Researcher: A glutamate flanked by hydrophobic side chains marks this helical site on ribonuclease VapC.

The target is: MEHALILETTFLIDLEREFVKGENGPAQRFLESHATCRLFITPTIAGELAAGTSLAERGRWERFLSPLRVLPITDDVSWEYGRASRYLRDNGAMIGGNDLWIAATAVAHGVPVVTRNTRHYRRVPGLDVRGYSMDG

The starting antibody Fv is: VH: EVQLVQSGAEVKKPGESLKISCKGSGYTSDEYFIGWVRQMPGKGLEWMGIIYPGDSDIRYSPSFQGQVTISADKSITTAYLQWSSLKASDTAMYYCARVELLDSQTYWGQGTLVTVSS VL: DIVMTQTPLSSPVTLGQPASISCRSSQSLETVLGLIYLSWLQQRPGQPPRLLIYDAYYRASGVPDRFSGSGAGTDFTLKISRVEAEDVGVYYCMQLLQMQITFGGGTKVEIK

Folding the sequences together gives this model.
Amino acid sequence: MEHALILETTFLIDLEREFVKGENGPAQRFLESHATCRLFITPTIAGELAAGTSLAERGRWERFLSPLRVLPITDDVSWEYGRASRYLRDNGAMIGGNDLWIAATAVAHGVPVVTRNTRHYRRVPGLDVRGYSMDG
Amino acid sequence: EVQLVQSGAEVKKPGESLKISCKGSGYTSDEYFIGWVRQMPGKGLEWMGIIYPGDSDIRYSPSFQGQVTISADKSITTAYLQWSSLKASDTAMYYCARVELLDSQTYWGQGTLVTVSS
Amino acid sequence: DIVMTQTPLSSPVTLGQPASISCRSSQSLETVLGLIYLSWLQQRPGQPPRLLIYDAYYRASGVPDRFSGSGAGTDFTLKISRVEAEDVGVYYCMQLLQMQITFGGGTKVEIK
């Protein structure tokens, strides 16, 4: 009965790098072991990709995103952003603004985030964070 | 604006060592590869090797394995191509190229002419 | 190595007429995310290579719209809709997968 995953920017970059290098690395293995999952990104992730020099052409960016669905920023997402921001500030544990929007989207939609940056994302209360290193 | 500037032309004798450089500027991404390409006089382009500076992973064309050394210093965005002992047959134009991850966009240096003669 | 086979070797063309260059790779150049690591380069006499087309389809900055790329999988084409005198030179297809940078043999475009 599964399941959705948010593929965070660092995961997408690692996945592409592994393929270009001709390697079957941890990102590819993670994707293979989750072949039945629905795969999402967030508007923030899409924006980060568009800001990169590699996907600055609109048609290429759209083609790159086409196999992925975008989870929307709703009122619930905005609420979770504010709640997480207050918690992290009060505990001296702030993360970057883009990461916080991604995390808030994940919490509001109840979807795990797949990322290389597991330590930063695990600071956010209620967030299910998945790594893909060898020791998982 | 991405730019690759190579070191200047070299005139060498057989048996001498040589290290040429390729310095990049104008980058906003750390996800790229640097390749070295030889062009013999009147001939096409042939790859020598490629480095991913992010983890220093280096791959050589079979024809150049053991013949040259490729390296990079990520802190100054510079890649190097080095011979321990030049041959007359090494006389050629040498280019560096930067290839971006995610779109195959490439940027080319101006070339370094290496002349090896007695 | 991934082999790139390019045809024709020479393309003499009357000014204002089209030119078409074909490139075939020994394996697919498409990644799991659907990106195509295939480029077309122009080398004018006495100059370094210049990027024309990347990702098989997209013109690099400053490249005139008379240049276009197409193809998928293993078969790719560069077209020049109307050849101009400045287009004289050698054209190469180039790929990067498996940390290899391999080239087609080149096509010399010249005015007849």

Modeller: That is Glu16. Target residues have no prefix, while H: and L: mark the binder's heavy and light chains, each numbered sequentially. Every structure and binding effect here is a computational judgement, not a measurement.

Researcher: Does L:V32F make it bind better?

Modeller: Yes, predicted binding goes up. In CDR-L1, valine touches Leu15 and Phe19. Phenylalanine keeps Phe19 and reaches Leu31, Leu39 and Pro67, probably covering this hydrophobic patch more fully. This mutant becomes the current lead.

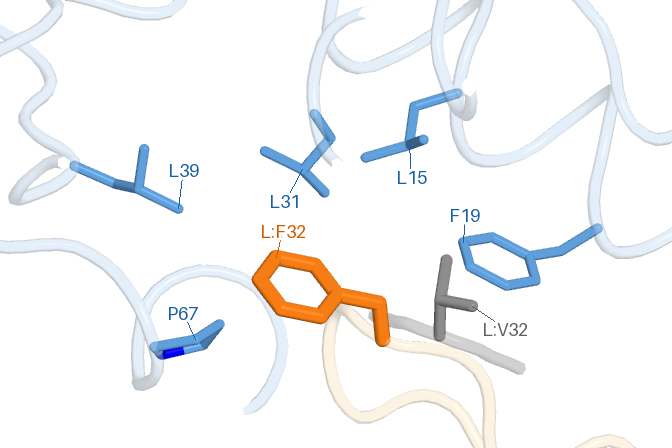
L:V32F, old side chain gray and new orange, with the target's Leu15, Phe19, Leu31, Leu39 and Pro67 in blue. Throughout, dashed lines are the polar contacts of just the one model drawn; the text follows the consensus of the predictions, so the two can differ.

Researcher: Would I regret ordering H:D103S?

Modeller: No, it improves modelled binding and is carried forward. Either residue in CDR-H3 rests against Ser54 and makes a backbone hydrogen bond to Arg60. Elsewhere, H:Thr28 gains a hydrogen bond to Thr53 and H:Ser104 loses one to Arg60, so the contacts offer no clear explanation.

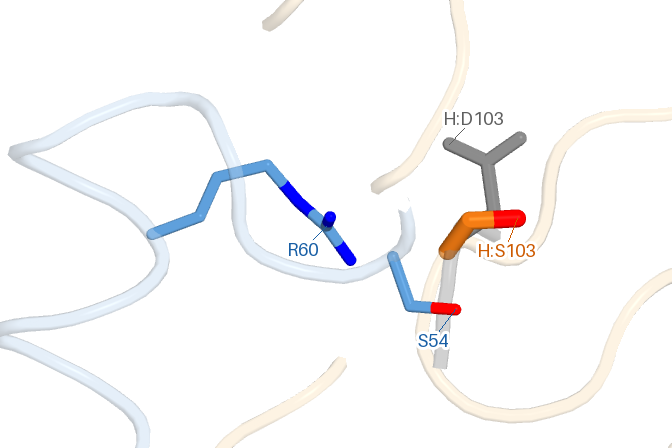
H:D103S with Ser54 and Arg60.

Researcher: Briefly: H:Y52K and binding?

Modeller: It is predicted to impair it severely. The CDR-H2 tyrosine lies against Arg17 and hydrogen-bonds to it. Lysine finds no stable partner, and H:Asp55 loses its salt bridge to Lys21. Those two basic target residues probably repel another positive charge.

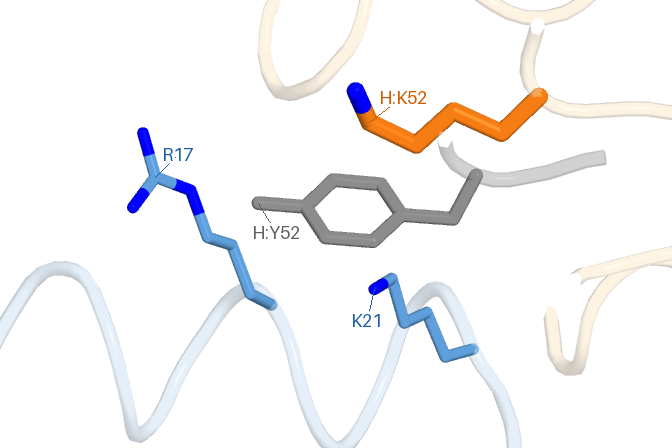
H:Y52K with Arg17 and Lys21.

Researcher: Does L:L35K strengthen, weaken or preserve binding?

Modeller: It weakens it greatly, by this prediction. Leucine contacts Leu55 and Phe64, a nonpolar surface where burying a charge would be costly. That is only an inference, since the mutant cannot be placed reliably on the target.

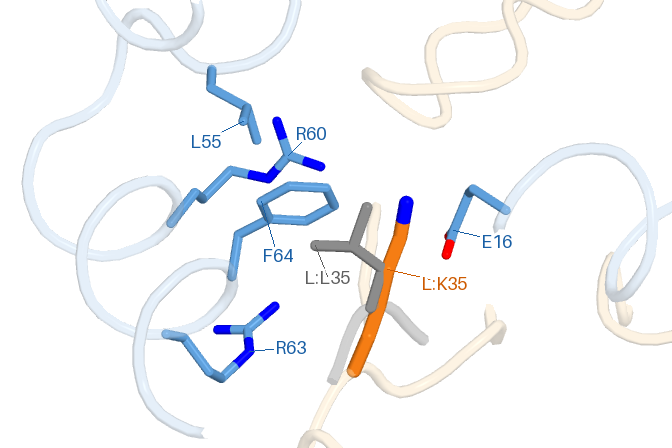
L:L35K overlaid on the earlier pose, with Leu55, Arg60 and Phe64.

Researcher: With L:L97I, does the binder become less sticky?

Modeller: No, it is predicted to be about equally sticky, so the current lead stands. The CDR-L3 leucine sits against Val20, which isoleucine only grazes, and L:Leu96 loses its Val20 contact too. That packing seems dispensable.

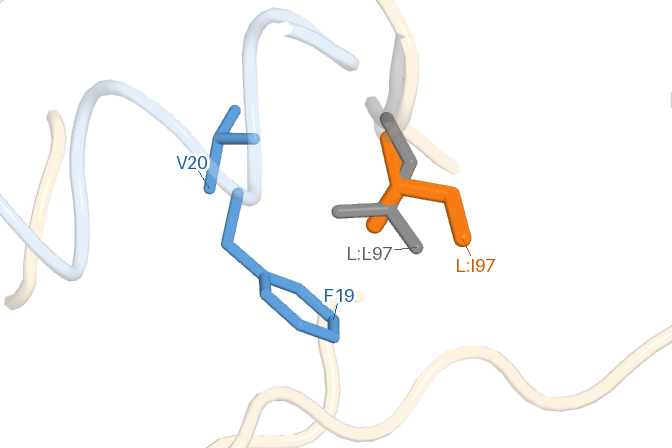
L:L97I with Phe19 and Val20.

Researcher: After L:T31I, L:L33K and L:M99E, does it bind more or less avidly?

Modeller: Far less avidly, as modelled, and the pose is too uncertain to read. Isoleucine lacks the hydroxyl that L:Thr31 offers Glu16, and lysine puts a charge where L:Leu33 meets Leu12 and Phe64. Glutamate replaces a methionine that touches Lys21 and pairs backbones with Val20. No single mutation can be blamed.

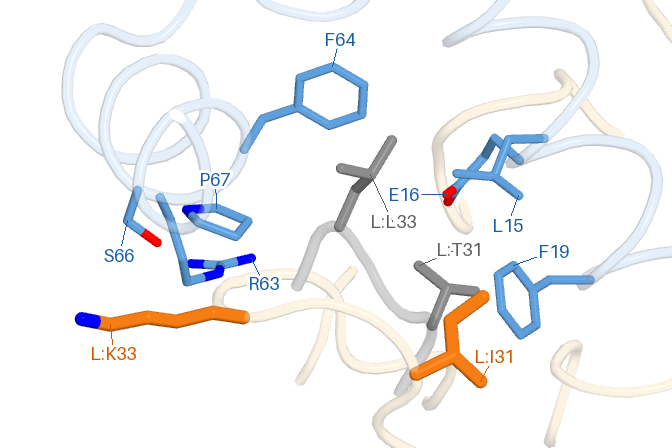
L:L33K and L:T31I overlaid on the earlier pose, with Glu16, Phe19 and Phe64.

Researcher: Does L:F32D improve binding?

Modeller: No, computed binding is worse. In the current lead, the ring touches Leu15, Phe19 and Leu31, whereas aspartate keeps only Phe19. A short, charged side chain seems ill suited to this patch, even though H:Arg59 gains a salt bridge to Glu23.

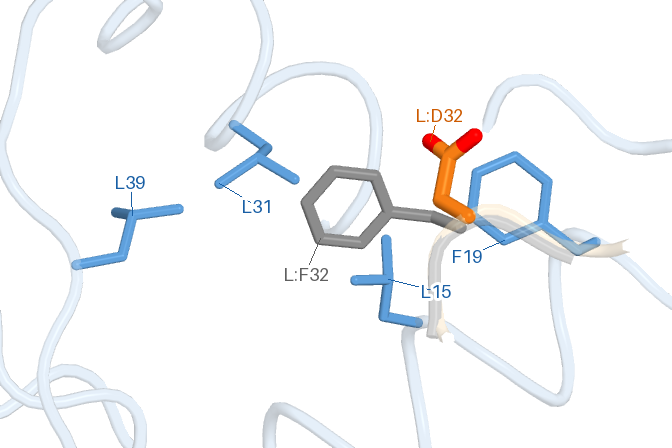
L:F32D with Leu15, Phe19, Leu31 and Leu39.

Researcher: Would I regret combining H:E31M, H:F33W and L:L33I?

Modeller: Probably, as predicted binding gets much worse. Methionine cannot keep H:Glu31's salt bridge to Arg17, tryptophan adds bulk where H:Phe33 meets Val20 and Lys21, and isoleucine shifts a branch beside Leu12 and Phe64. Any of these could matter, but there is no dependable pose to judge from.

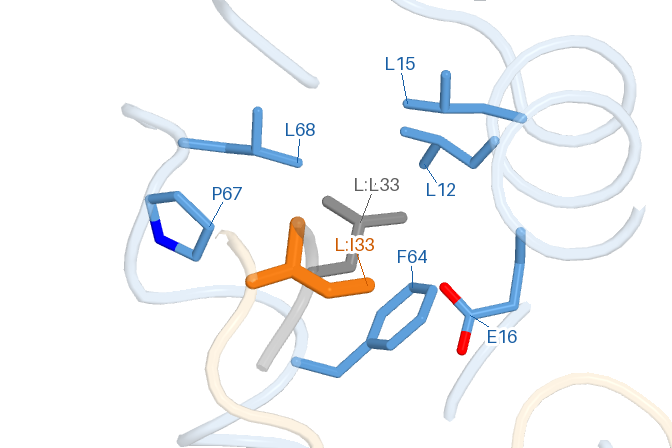
L:L33I overlaid on the earlier pose, with Leu12, Leu15 and Phe64.

Researcher: Briefly: L:L33W, L:Y37M and L:Q98W together?

Modeller: They sharply impair computed binding. L:Trp33 keeps leucine's partners and adds Leu15, Glu16, Pro67 and Leu68, while L:Trp98 retains glutamine's contacts with Val20 and Gly22. However, L:Met37 loses tyrosine's hydrogen bond to Glu16 and its packing against Glu16 and Val20. That loss may outweigh the added contacts, though it is not tested alone.

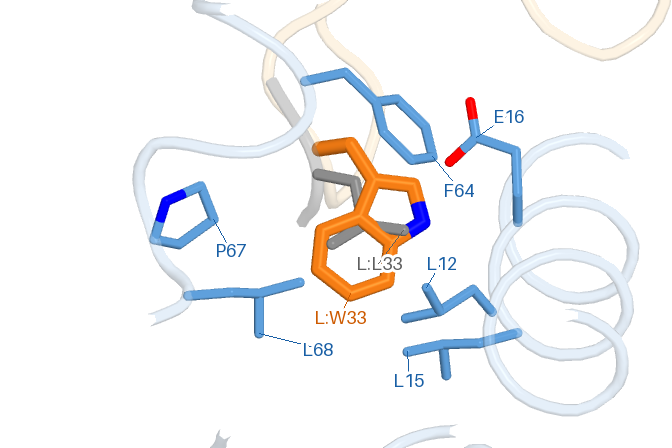
L:L33W with Leu12, Leu15, Glu16, Phe64, Pro67 and Leu68.

Researcher: What is your best estimate for L:Q98G?

Modeller: It roughly preserves predicted binding, and is not kept. Glycine gives up the Gly22 contact but retains the hydrogen bond to Val20. That bond joins two backbones, which probably explains why the side chain matters little.

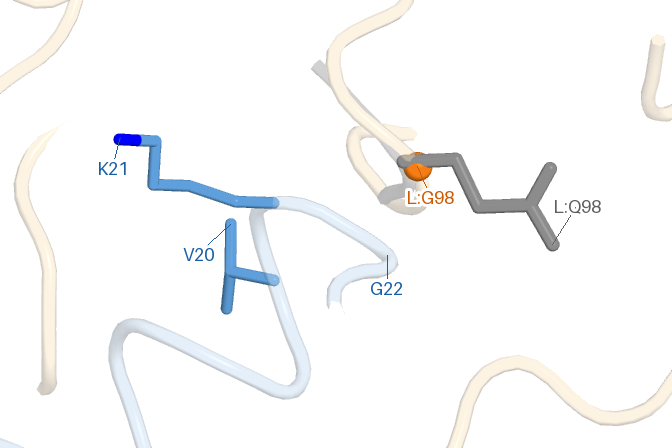
L:Q98G with Val20, Lys21 and Gly22.

Researcher: With L:F32D, L:L35S and L:M99D, is it less sticky?

Modeller: Yes, much less, as modelled. L:Asp32 again touches only Phe19. L:Ser35 trades packing against Leu55 and Phe64 for hydrogen bonds to Glu16 and Arg60, while L:Asp99 keeps methionine's contacts. H:Tyr52 also lets go of Arg17. L:F32D is unfavorable alone, but the other two mutations' shares cannot be separated.

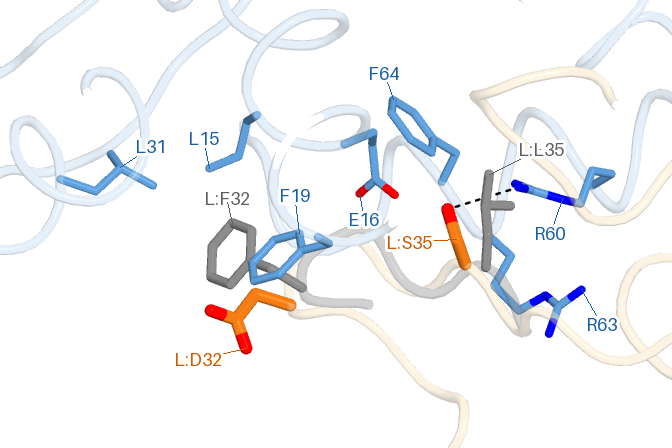
L:L35S and L:F32D with Glu16, Phe19, Arg60 and Phe64.

Researcher: After H:F33I, H:Y52D and L:F32L, is binding more or less avid?

Modeller: Far less, the prediction says. H:Ile33 loses the ring's hold on Val20 and Lys21, and L:Leu32 merely brushes Leu15, Phe19 and Leu31. H:Asp52 replaces tyrosine's contacts with salt bridges to Arg17 and Lys21, and H:Leu101 loses Glu16 and Val20. Removing three aromatic rings together plausibly leaves too little packing.

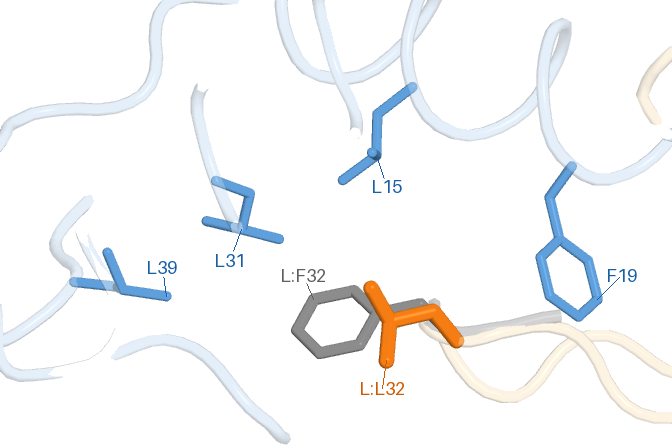
L:F32L with Leu15, Phe19, Leu31 and Leu39.

Researcher: Does L:L35M make it bind better?

Modeller: No, expected binding stays about the same, so leucine remains. Methionine keeps Phe64 and exchanges Leu55 for Glu16. Set beside the lysine mutant, this suggests that nonpolar character matters more here than exact shape.

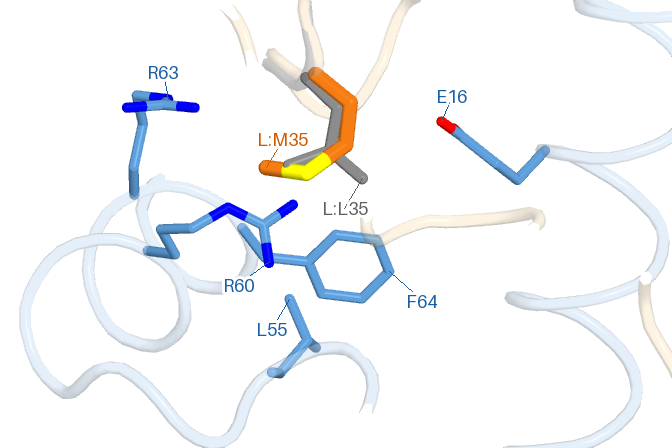
L:L35M with Glu16, Leu55 and Phe64.

Researcher: Would I regret ordering H:Y52D alone?

Modeller: Not really; predicted binding is about unchanged, and the current lead stays. Aspartate leaves Arg17 but lies against Lys21 and forms a salt bridge with it, which may compensate. This basic patch apparently accepts a negative charge where it rejects a positive one. The mutation alone therefore does not account for the triple mutant's drop.

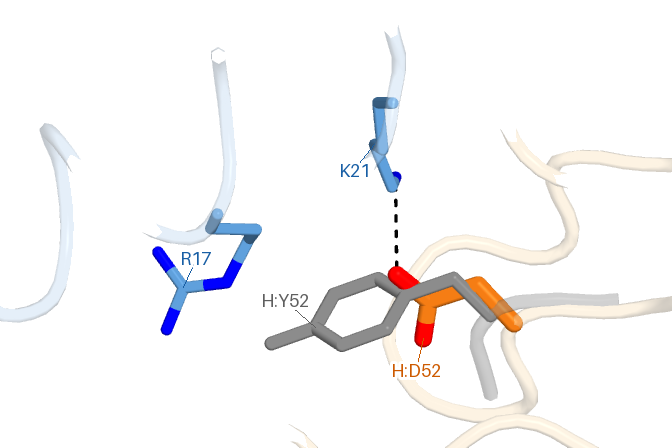
H:Y52D with Arg17 and Lys21.

Researcher: Briefly: H:S104Q, L:T31S and L:L97I, and binding?

Modeller: They are predicted to improve it, and this mutant becomes the current lead. H:Gln104, like serine, only skims Arg60. L:Ser31 no longer packs against Glu16 but keeps that hydrogen bond and the Phe19 contact. L:Ile97 meets Phe19 instead of Val20, and L:Tyr37 now reaches Phe19 too. Repacking around that ring may help, but L:L97I alone is neutral and the others are not isolated.

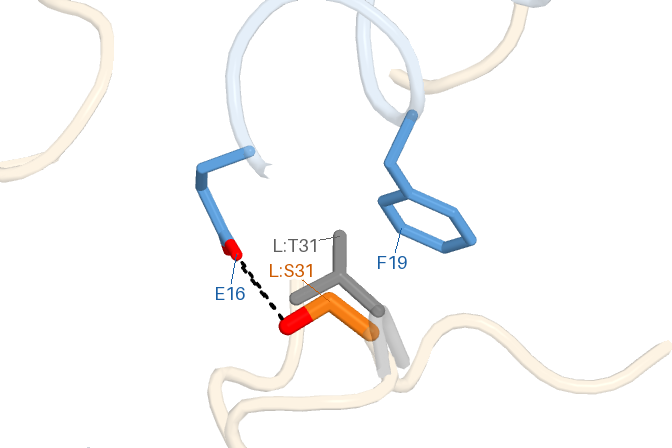
L:T31S with Glu16 and Phe19.

Researcher: Which design is best overall?

Modeller: That one, carrying H:D103S, H:S104Q, L:T31S, L:V32F and L:L97I. It is predicted to bind far better than the start, with a confidently modelled interface.

Its sequence is: VH: EVQLVQSGAEVKKPGESLKISCKGSGYTSDEYFIGWVRQMPGKGLEWMGIIYPGDSDIRYSPSFQGQVTISADKSITTAYLQWSSLKASDTAMYYCARVELLSQQTYWGQGTLVTVSS VL: DIVMTQTPLSSPVTLGQPASISCRSSQSLESFLGLIYLSWLQQRPGQPPRLLIYDAYYRASGVPDRFSGSGAGTDFTLKISRVEAEDVGVYYCMQLIQMQITFGGGTKVEIK

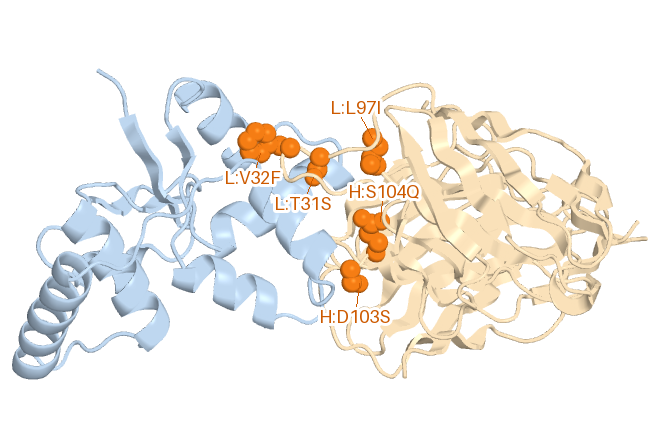
The final complex, target pale blue and binder pale orange, with side chains that differ from the start as orange spheres.

Researcher: So what does this target want from a binder?

Modeller: The predictions favor a hydrophobic stretch in CDR-L1: phenylalanine at L:32 for the patch around Leu31, with L:Leu33 and leucine or methionine at L:35 against Phe64. The favored designs also offer Glu16 hydroxyls from L:31 and L:Tyr37, and keep H:Phe33 against Val20 and Lys21. Those three positions and L:33 change only in combinations, so their roles are less certain.

Around this core, H:Glu31, H:Asp55 and H:Asp57 complement the basic pair Arg17 and Lys21, while L:Asp55 meets Arg60 and Arg63. H:52 accepts tyrosine or aspartate, H:103 prefers serine to aspartate, and L:98 seems to work mainly through its backbone. The predictions argue against lysine at H:52 or L:35, aspartate at L:32, and giving up several aromatic contacts at once.